# Mutating a nanobody against holo-[acyl-carrier-protein] synthase

The surface this nanobody covered was a largely helical patch of holo-[acyl-carrier-protein] synthase from an unclassified Candidatus Melainabacteria organism. It mixed acidic, amide and hydrophobic side chains and extended into neighbouring loops. Every structure and outcome below was computed by a model, and none was measured at the bench.

Target (possibly one domain of the protein): MIENFFIGTDIECIKRFETIKPDDKFSEKVYTNIELEYCFKKQYPAQHLAVRFAAKEAIIKALSASGVLQVNYTDIEIRNDKNNIPTAKVNTNIMKSYKIKISLSHCEDKAIAFVLLEKVE

Starting nanobody: QVQLVESGGGLVQAGGSLRLSCAASGFTFSDDYNRWYRQAPGKEREWVAAIFFTDDLTYYADSVKGRFTISRDNAKNTVYLQMNSLKPEDTAVYYCNVRDTAGLSGNLHYWGQGTQVTVSA

Computed backbone of the complex, before any changes:
């Protein structure tokens, strides 16, 4: 039971993301089109960009712990559902044997993500 | 096959206007990130303008802000760049670009062949 669960976490300084623009090489590497549109519609994009990066780092760590390597940032997309609850969508070839839950939070200067990954079958 | 075809370039005097078109075939715009780039002789290709899959979110390089307008007509599968108050420094080959992240299998970029814009003094 416990051996089928893998965790990941990451913390990021929000200030690092204050100069990020939608057209930057970093943005192209890390964020999907849906994520960029969501974040840059916000009054303060940096906290939303930071927490999505933290989520992707946490997911990659959890997948690595389960034996899945070579995951690109754009294999992962963080969305908000109708209740504004963050969810992760991952390339189906990667996730066909897994279930994923994420939790995101931030304060004034830091963003944190936690990921629970369950290997199924 | 995905193809992008630019048109509407030409020779214009300073202060004039042109409208560039980028017609897409082989796919329908959905959550794509549509961009215009330009490249002057001897210079690196530079970003000019971007529009997300909703017409509410557009971005411009500082050098063209207030003079250029990007828009999209989904029924015609076409992205436009309206260029007003043209200056000689706007002389370049203009490229249409589409970034597609919907499949979460890496960044997909599609480029047109470019259309020449020449602005005489």

Numbering runs sequentially along each chain, not by an antibody scheme. Mutations are always in the binder, and each step was built on and compared with the best design so far, called the reference.

## Step 1: F53L and G106P

F53 in CDR2 grazed target E37, and G106 in CDR3 grazed target T74 and D75. The model suggested that the pair left affinity far lower than before. No reliable pose emerged. Proline may have restricted the CDR3 backbone, but the two effects could not be separated.

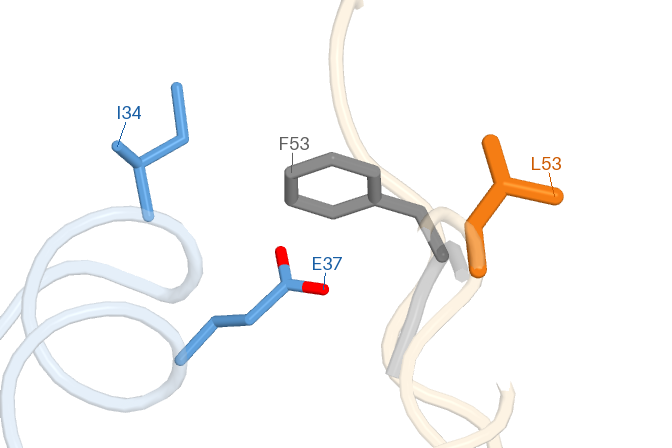
F53L beside target I34 and E37, with the old side chain gray, the new one orange and target residues blue. Throughout, dashed lines are the polar contacts of just the one model drawn; the text counts only contacts that most of the models share.

## Step 2: F52W, F53L and G103K

F52 in CDR2 rested against target L36 and E37, while F53 brushed E37 and CDR3's G103 brushed target N91. This variant was predicted to be strongly affinity-lowering. It could not be placed with confidence, so extra bulk at 52 and 103 was only a possible cause.

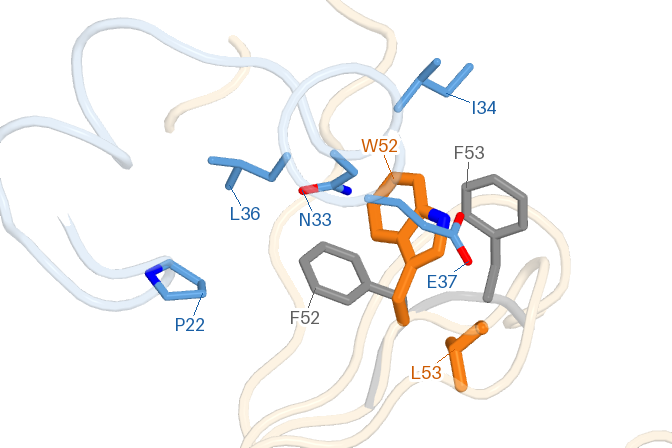
F52W and F53L laid onto the earlier pose, near target P22, N33, I34, L36 and E37.

## Step 3: F52W, T54S and Y59H

In CDR2, F52 lay on target L36 and E37, and T54 hydrogen-bonded to E37. Y59 covered target P22 and F40 and bonded to the F40 backbone. With these mutations, the reference was expected to remain by far the better binder. The pose was uncertain, perhaps because so much of the CDR2 contact surface changed at once.

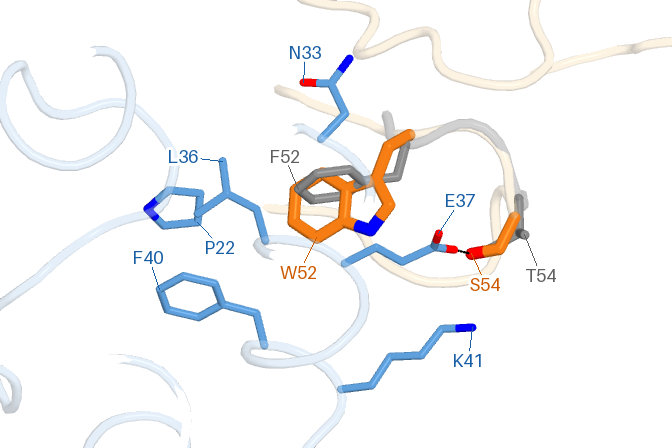
F52W and T54S with target P22, N33, L36, E37, F40 and K41.

## Step 4: S105D

S105 in CDR3 lightly touched target T74, D75 and N91. Next to the reference, S105D was predicted to bind worse. The aspartate only skimmed D75. Binder G103 and G106 gained backbone hydrogen bonds to target N91 and T74, but L104 lost its packing on target D75, E77 and K89. A negative charge beside that acidic pair probably displaced the loop.

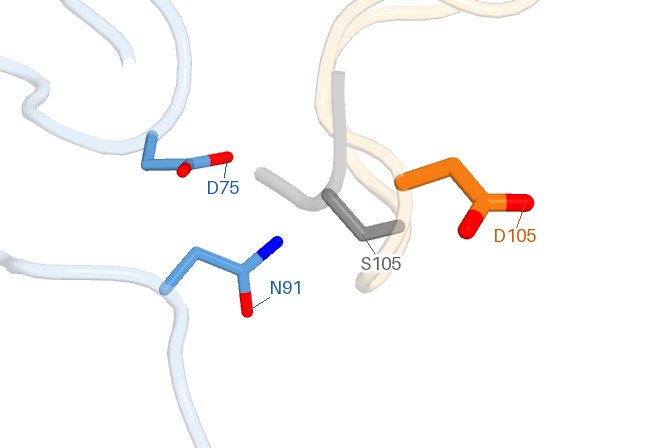
S105D with target D75 and N91.

## Step 5: A102V

A102 in CDR3 had no lasting contact with the target. The mutation was expected to weaken the complex. Valine made no lasting contact either, so the interface offered no explanation, though a β-branched residue might have altered the loop's shape.

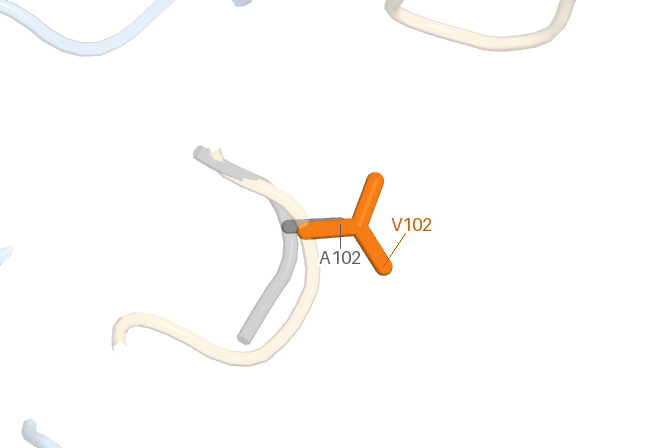
A102V, with no target residue close enough to draw.

## Step 6: Y33W, Y59W and R99G

Y33 in CDR1 leaned on target N33, and Y59 on target P22 and F40. R99 in CDR3 hydrogen-bonded to target N33 and the backbones of E28 and Y31. The model put affinity far below that of the reference and found no dependable pose. Glycine could not supply arginine's side-chain bonds, a plausible cause, although either tryptophan might have contributed.

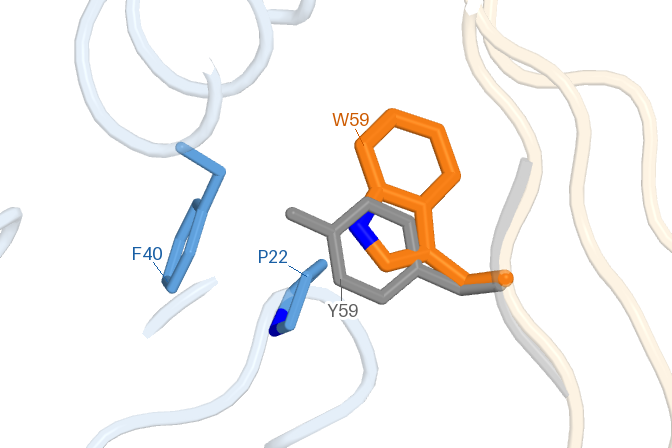
Y59W laid onto the earlier pose, beside target P22 and F40.

## Step 7: D32N, L57T and R99T

D32 in CDR1 grazed target N33, L57 in CDR2 lay against target E37 and K41, and R99 bonded to target E28, Y31 and N33. The variant was predicted to be sharply affinity-lowering, and its placement was unresolved. Threonine was probably too short to replace arginine, and it also offered less hydrophobic surface at 57.

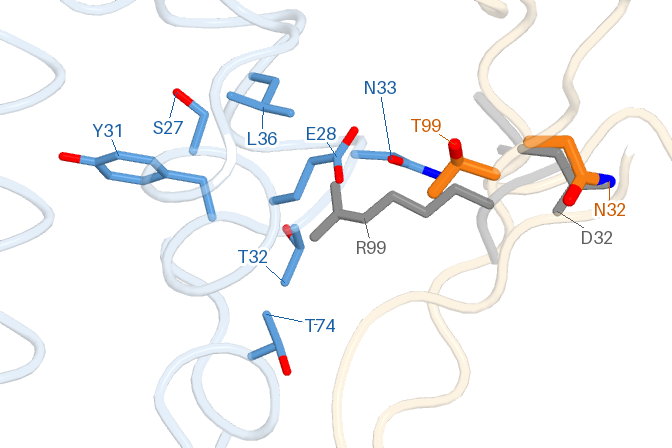
R99T and D32N with target S27, E28, Y31, T32, N33, L36 and T74.

## Step 8: Y33L

Binder Y33 sat against target N33. With leucine there, the reference was expected to be outperformed. L33 kept that contact, and binder R99 gained a salt bridge to target E28. The smaller side chain may have let the arginine settle closer to the acid. Y33L became the reference.

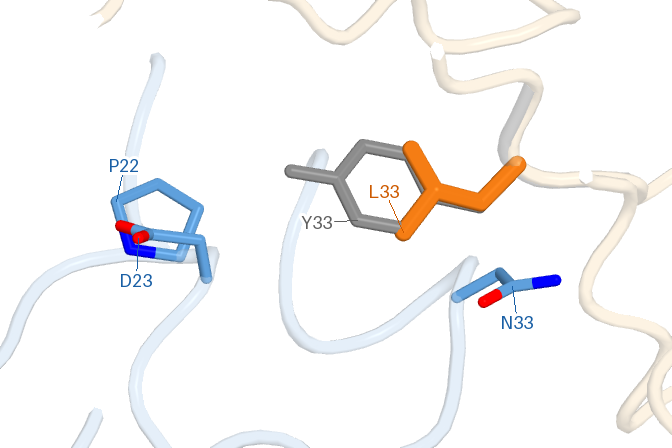
Y33L with target P22, D23 and N33.

## Step 9: L33I, D100E and L104M

Binder L33 rested on target N33, which CDR3's D100 just touched. L104 spread over target D75, E77, K89, V90 and N91, with a backbone hydrogen bond to N91. Next to the reference, this variant was predicted to bind much worse.

I33 and E100 kept similar contacts, but M104 merely brushed N91, and R99 lost its salt bridge. Those losses apparently outweighed new packing by binder F53 on target N33, I34 and E37.

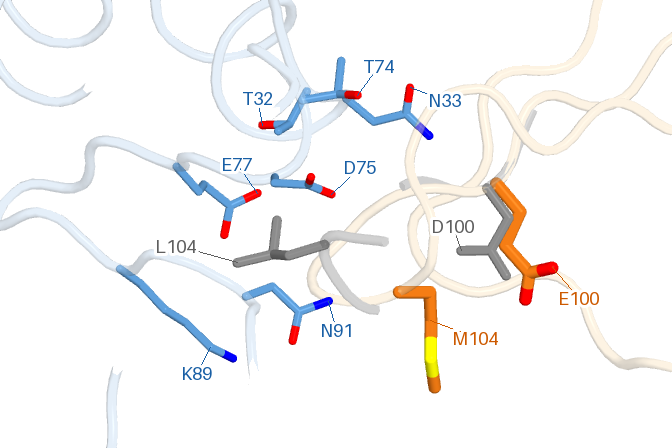
L104M and D100E with target T32, N33, T74, D75, E77, K89 and N91.

## Step 10: L33Y, T54S and A102S

L33 contacted target N33, T54 bonded to target E37 through side chain and backbone, and A102 made no stable contact. These mutations were expected to weaken the complex greatly.

Y33 added a hydrogen bond to target D23, and S102 grazed target N91, but S54 kept only its backbone bond. Binder D31 lost its hold on target N33 and I34, and L57 shifted from target F40 to K41. Undoing Y33L probably cost something, and trimming the threonine may have added to it.

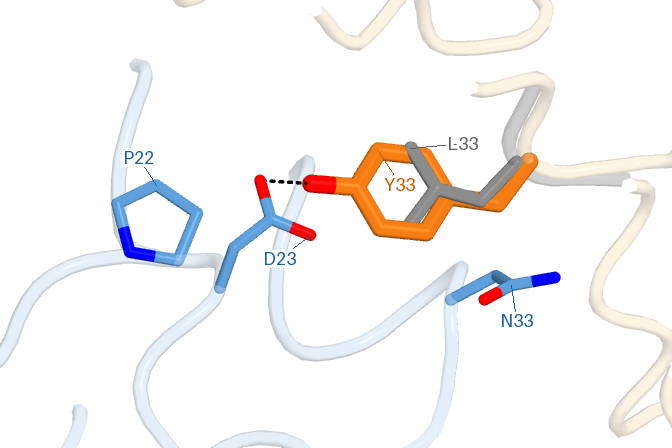
L33Y with target P22, D23 and N33.

## Step 11: F53P, L57F and A102S

F53 skimmed target E37, L57 now lay on target F40, and A102 still lacked a steady partner. The model suggested that the trio left affinity higher than before.

P53 nestled against target N33, F57 covered E37, F40 and K41, and the S102 backbone bonded to N91. Binder Y59 lost its packing on F40, as did L104 on D75 and E77. Proline may have stiffened CDR2 while the phenyl ring covered more of the helix, but no mutation was isolated. All three were carried forward.

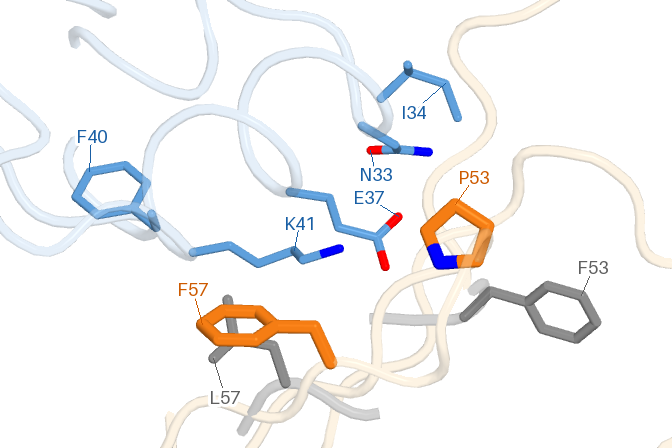
L57F and F53P with target N33, I34, E37, F40 and K41.

## Step 12: F52W and P53I

F52 lay on target L36 and E37, and P53 on target N33. The variant was predicted to be affinity-lowering. W52 additionally reached target P22 and N33, but I53 made no stable contact, and binder D55 lost a backbone bond to E37. The larger ring or the loss of proline may have shifted CDR2.

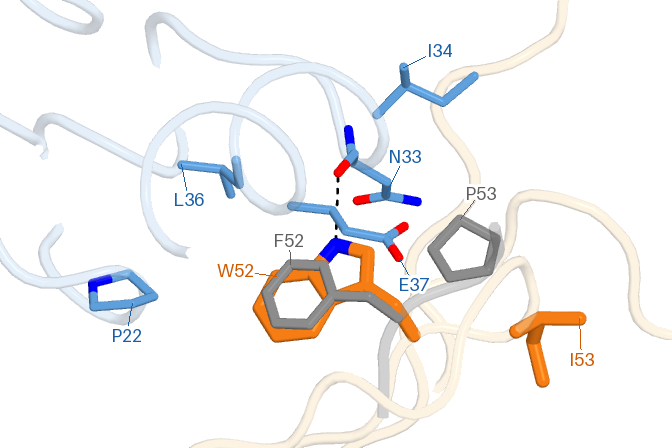
F52W and P53I with target P22, N33, I34, L36 and E37.

## Step 13: F52L and S102R

F52 covered target L36 and E37, and the S102 backbone bonded to target N91. Against this variant, the reference was expected to stay much the stronger binder. No trustworthy pose was found. Leucine may have underfilled the ring's space, or arginine may have crowded CDR3.

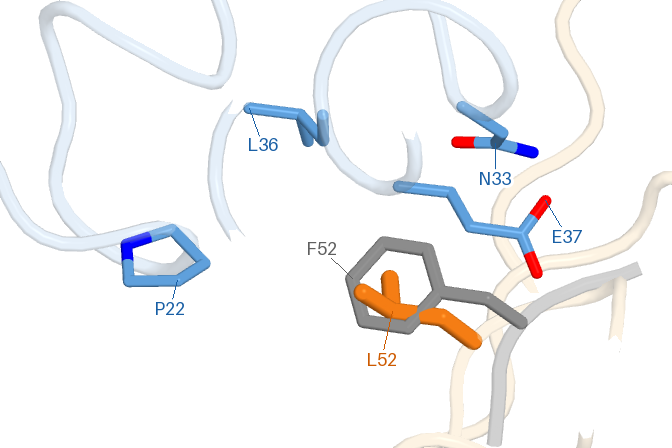
F52L with target P22, N33, L36 and E37.

## Step 14: S105G

By this point S105 had no persistent target contact. The glycine variant was predicted to bind about as well as the reference. G105 just reached target D75. The serine hydroxyl seemed dispensable, which fitted the idea that aspartate's added charge was the trouble in step 4. The reference kept serine.

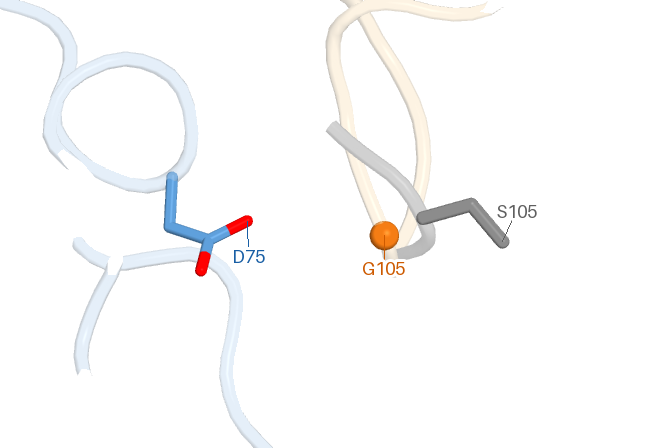
S105G with target D75.

## Step 15: F57L, R99K and D100W

F57 covered target E37, F40 and K41. R99 made its hydrogen bonds and the salt bridge to target E28, while D100 grazed target N33. The combination was expected to weaken the complex severely, and it gave no credible pose. Lysine kept the charge but probably could not reproduce arginine's spread of hydrogen bonds, though the other mutations clouded that reading.

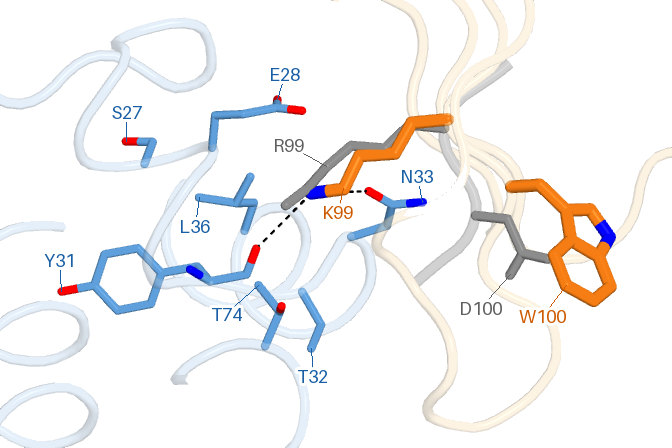
R99K and D100W with target S27, E28, Y31, T32, N33, L36 and T74.

## Step 16: P53R, G103S and G106P

P53 rested on target N33, the G103 backbone bonded to target N91, and G106 brushed target T74 and D75. The model suggested lower affinity than before. R53 and P106 held no steady contacts, and S103 only grazed N91. Binder L104 regained target D75, E77 and K89, apparently too little to offset those losses.

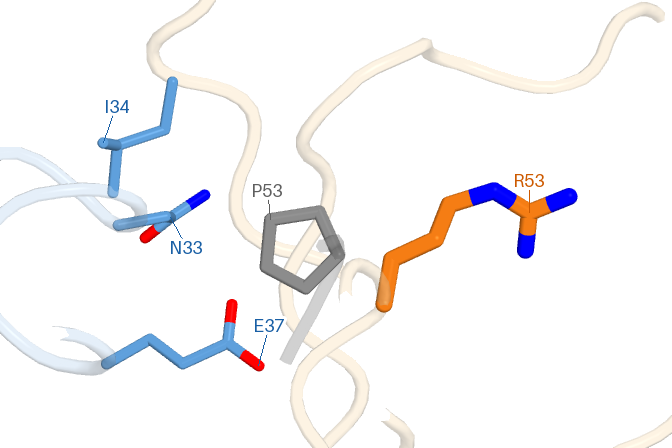
P53R with target N33, I34 and E37.

## Step 17: D55G and H109N

D55 in CDR2 formed a salt bridge with target K41 and a backbone bond to E37, but its charge sat close to that glutamate's. H109 in CDR3 hydrogen-bonded to target E28. The variant was predicted to be affinity-enhancing.

G55 and N109 only brushed E37 and E28, respectively. Binder P53 gained packing on I34 and E37, and T54 on E37, while F57 lost its E37 contact. Relieving charge repulsion plausibly let CDR2 settle in, although H109N's share was unknown. Both mutations were kept.

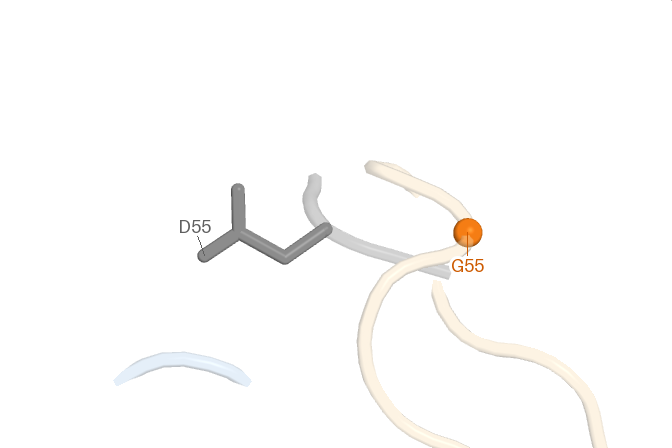
D55G, with the old binder laid onto the new pose and no target residue close enough to draw.

## What this target wants from a binder

The best design carried Y33L, F53P, D55G, L57F, A102S and H109N. It was predicted to bind far better than the start, with a confidently modelled interface.

Final nanobody: QVQLVESGGGLVQAGGSLRLSCAASGFTFSDDLNRWYRQAPGKEREWVAAIFPTGDFTYYADSVKGRFTISRDNAKNTVYLQMNSLKPEDTAVYYCNVRDTSGLSGNLNYWGQGTQVTVSA

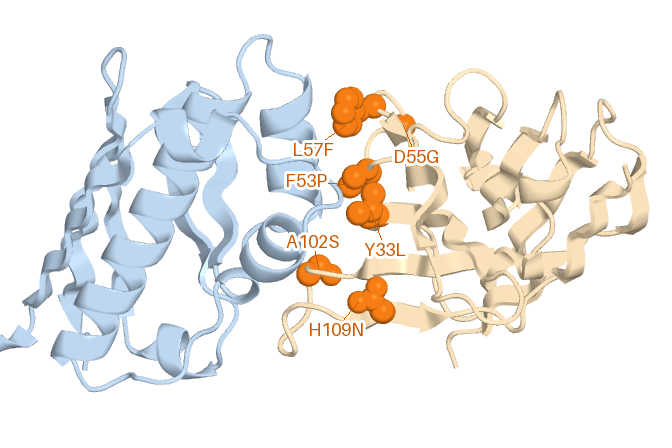
The final complex, with the target pale blue, the binder pale orange and side chains that differ from the start as orange spheres.

The predictions favored arginine at binder 99, bonding to target E28, Y31 and N33, with R35 also pairing with E28 and T101 contacting T32 and N33. Beside them, leucine at 33 was the only gain traced to a single mutation.

Along the target helix from N33 to K41, they favored phenylalanine at 52 and 57, proline at 53, a hydrogen-bonding threonine at 54 and glycine at 55, though that evidence came from combinations. Around the edges, binder D31 and D56 paired with target R79 and K41. Aromatic W47 and Y59 covered the target's P22–D23 loop, and L104 lay on N91 and T92.

The predictions argued against acid at 105 near target D75, valine at 102 and, less directly, acid at 55 near E37. Every variant replacing R99, F52 or G106 also had lower predicted affinity, but always alongside other mutations.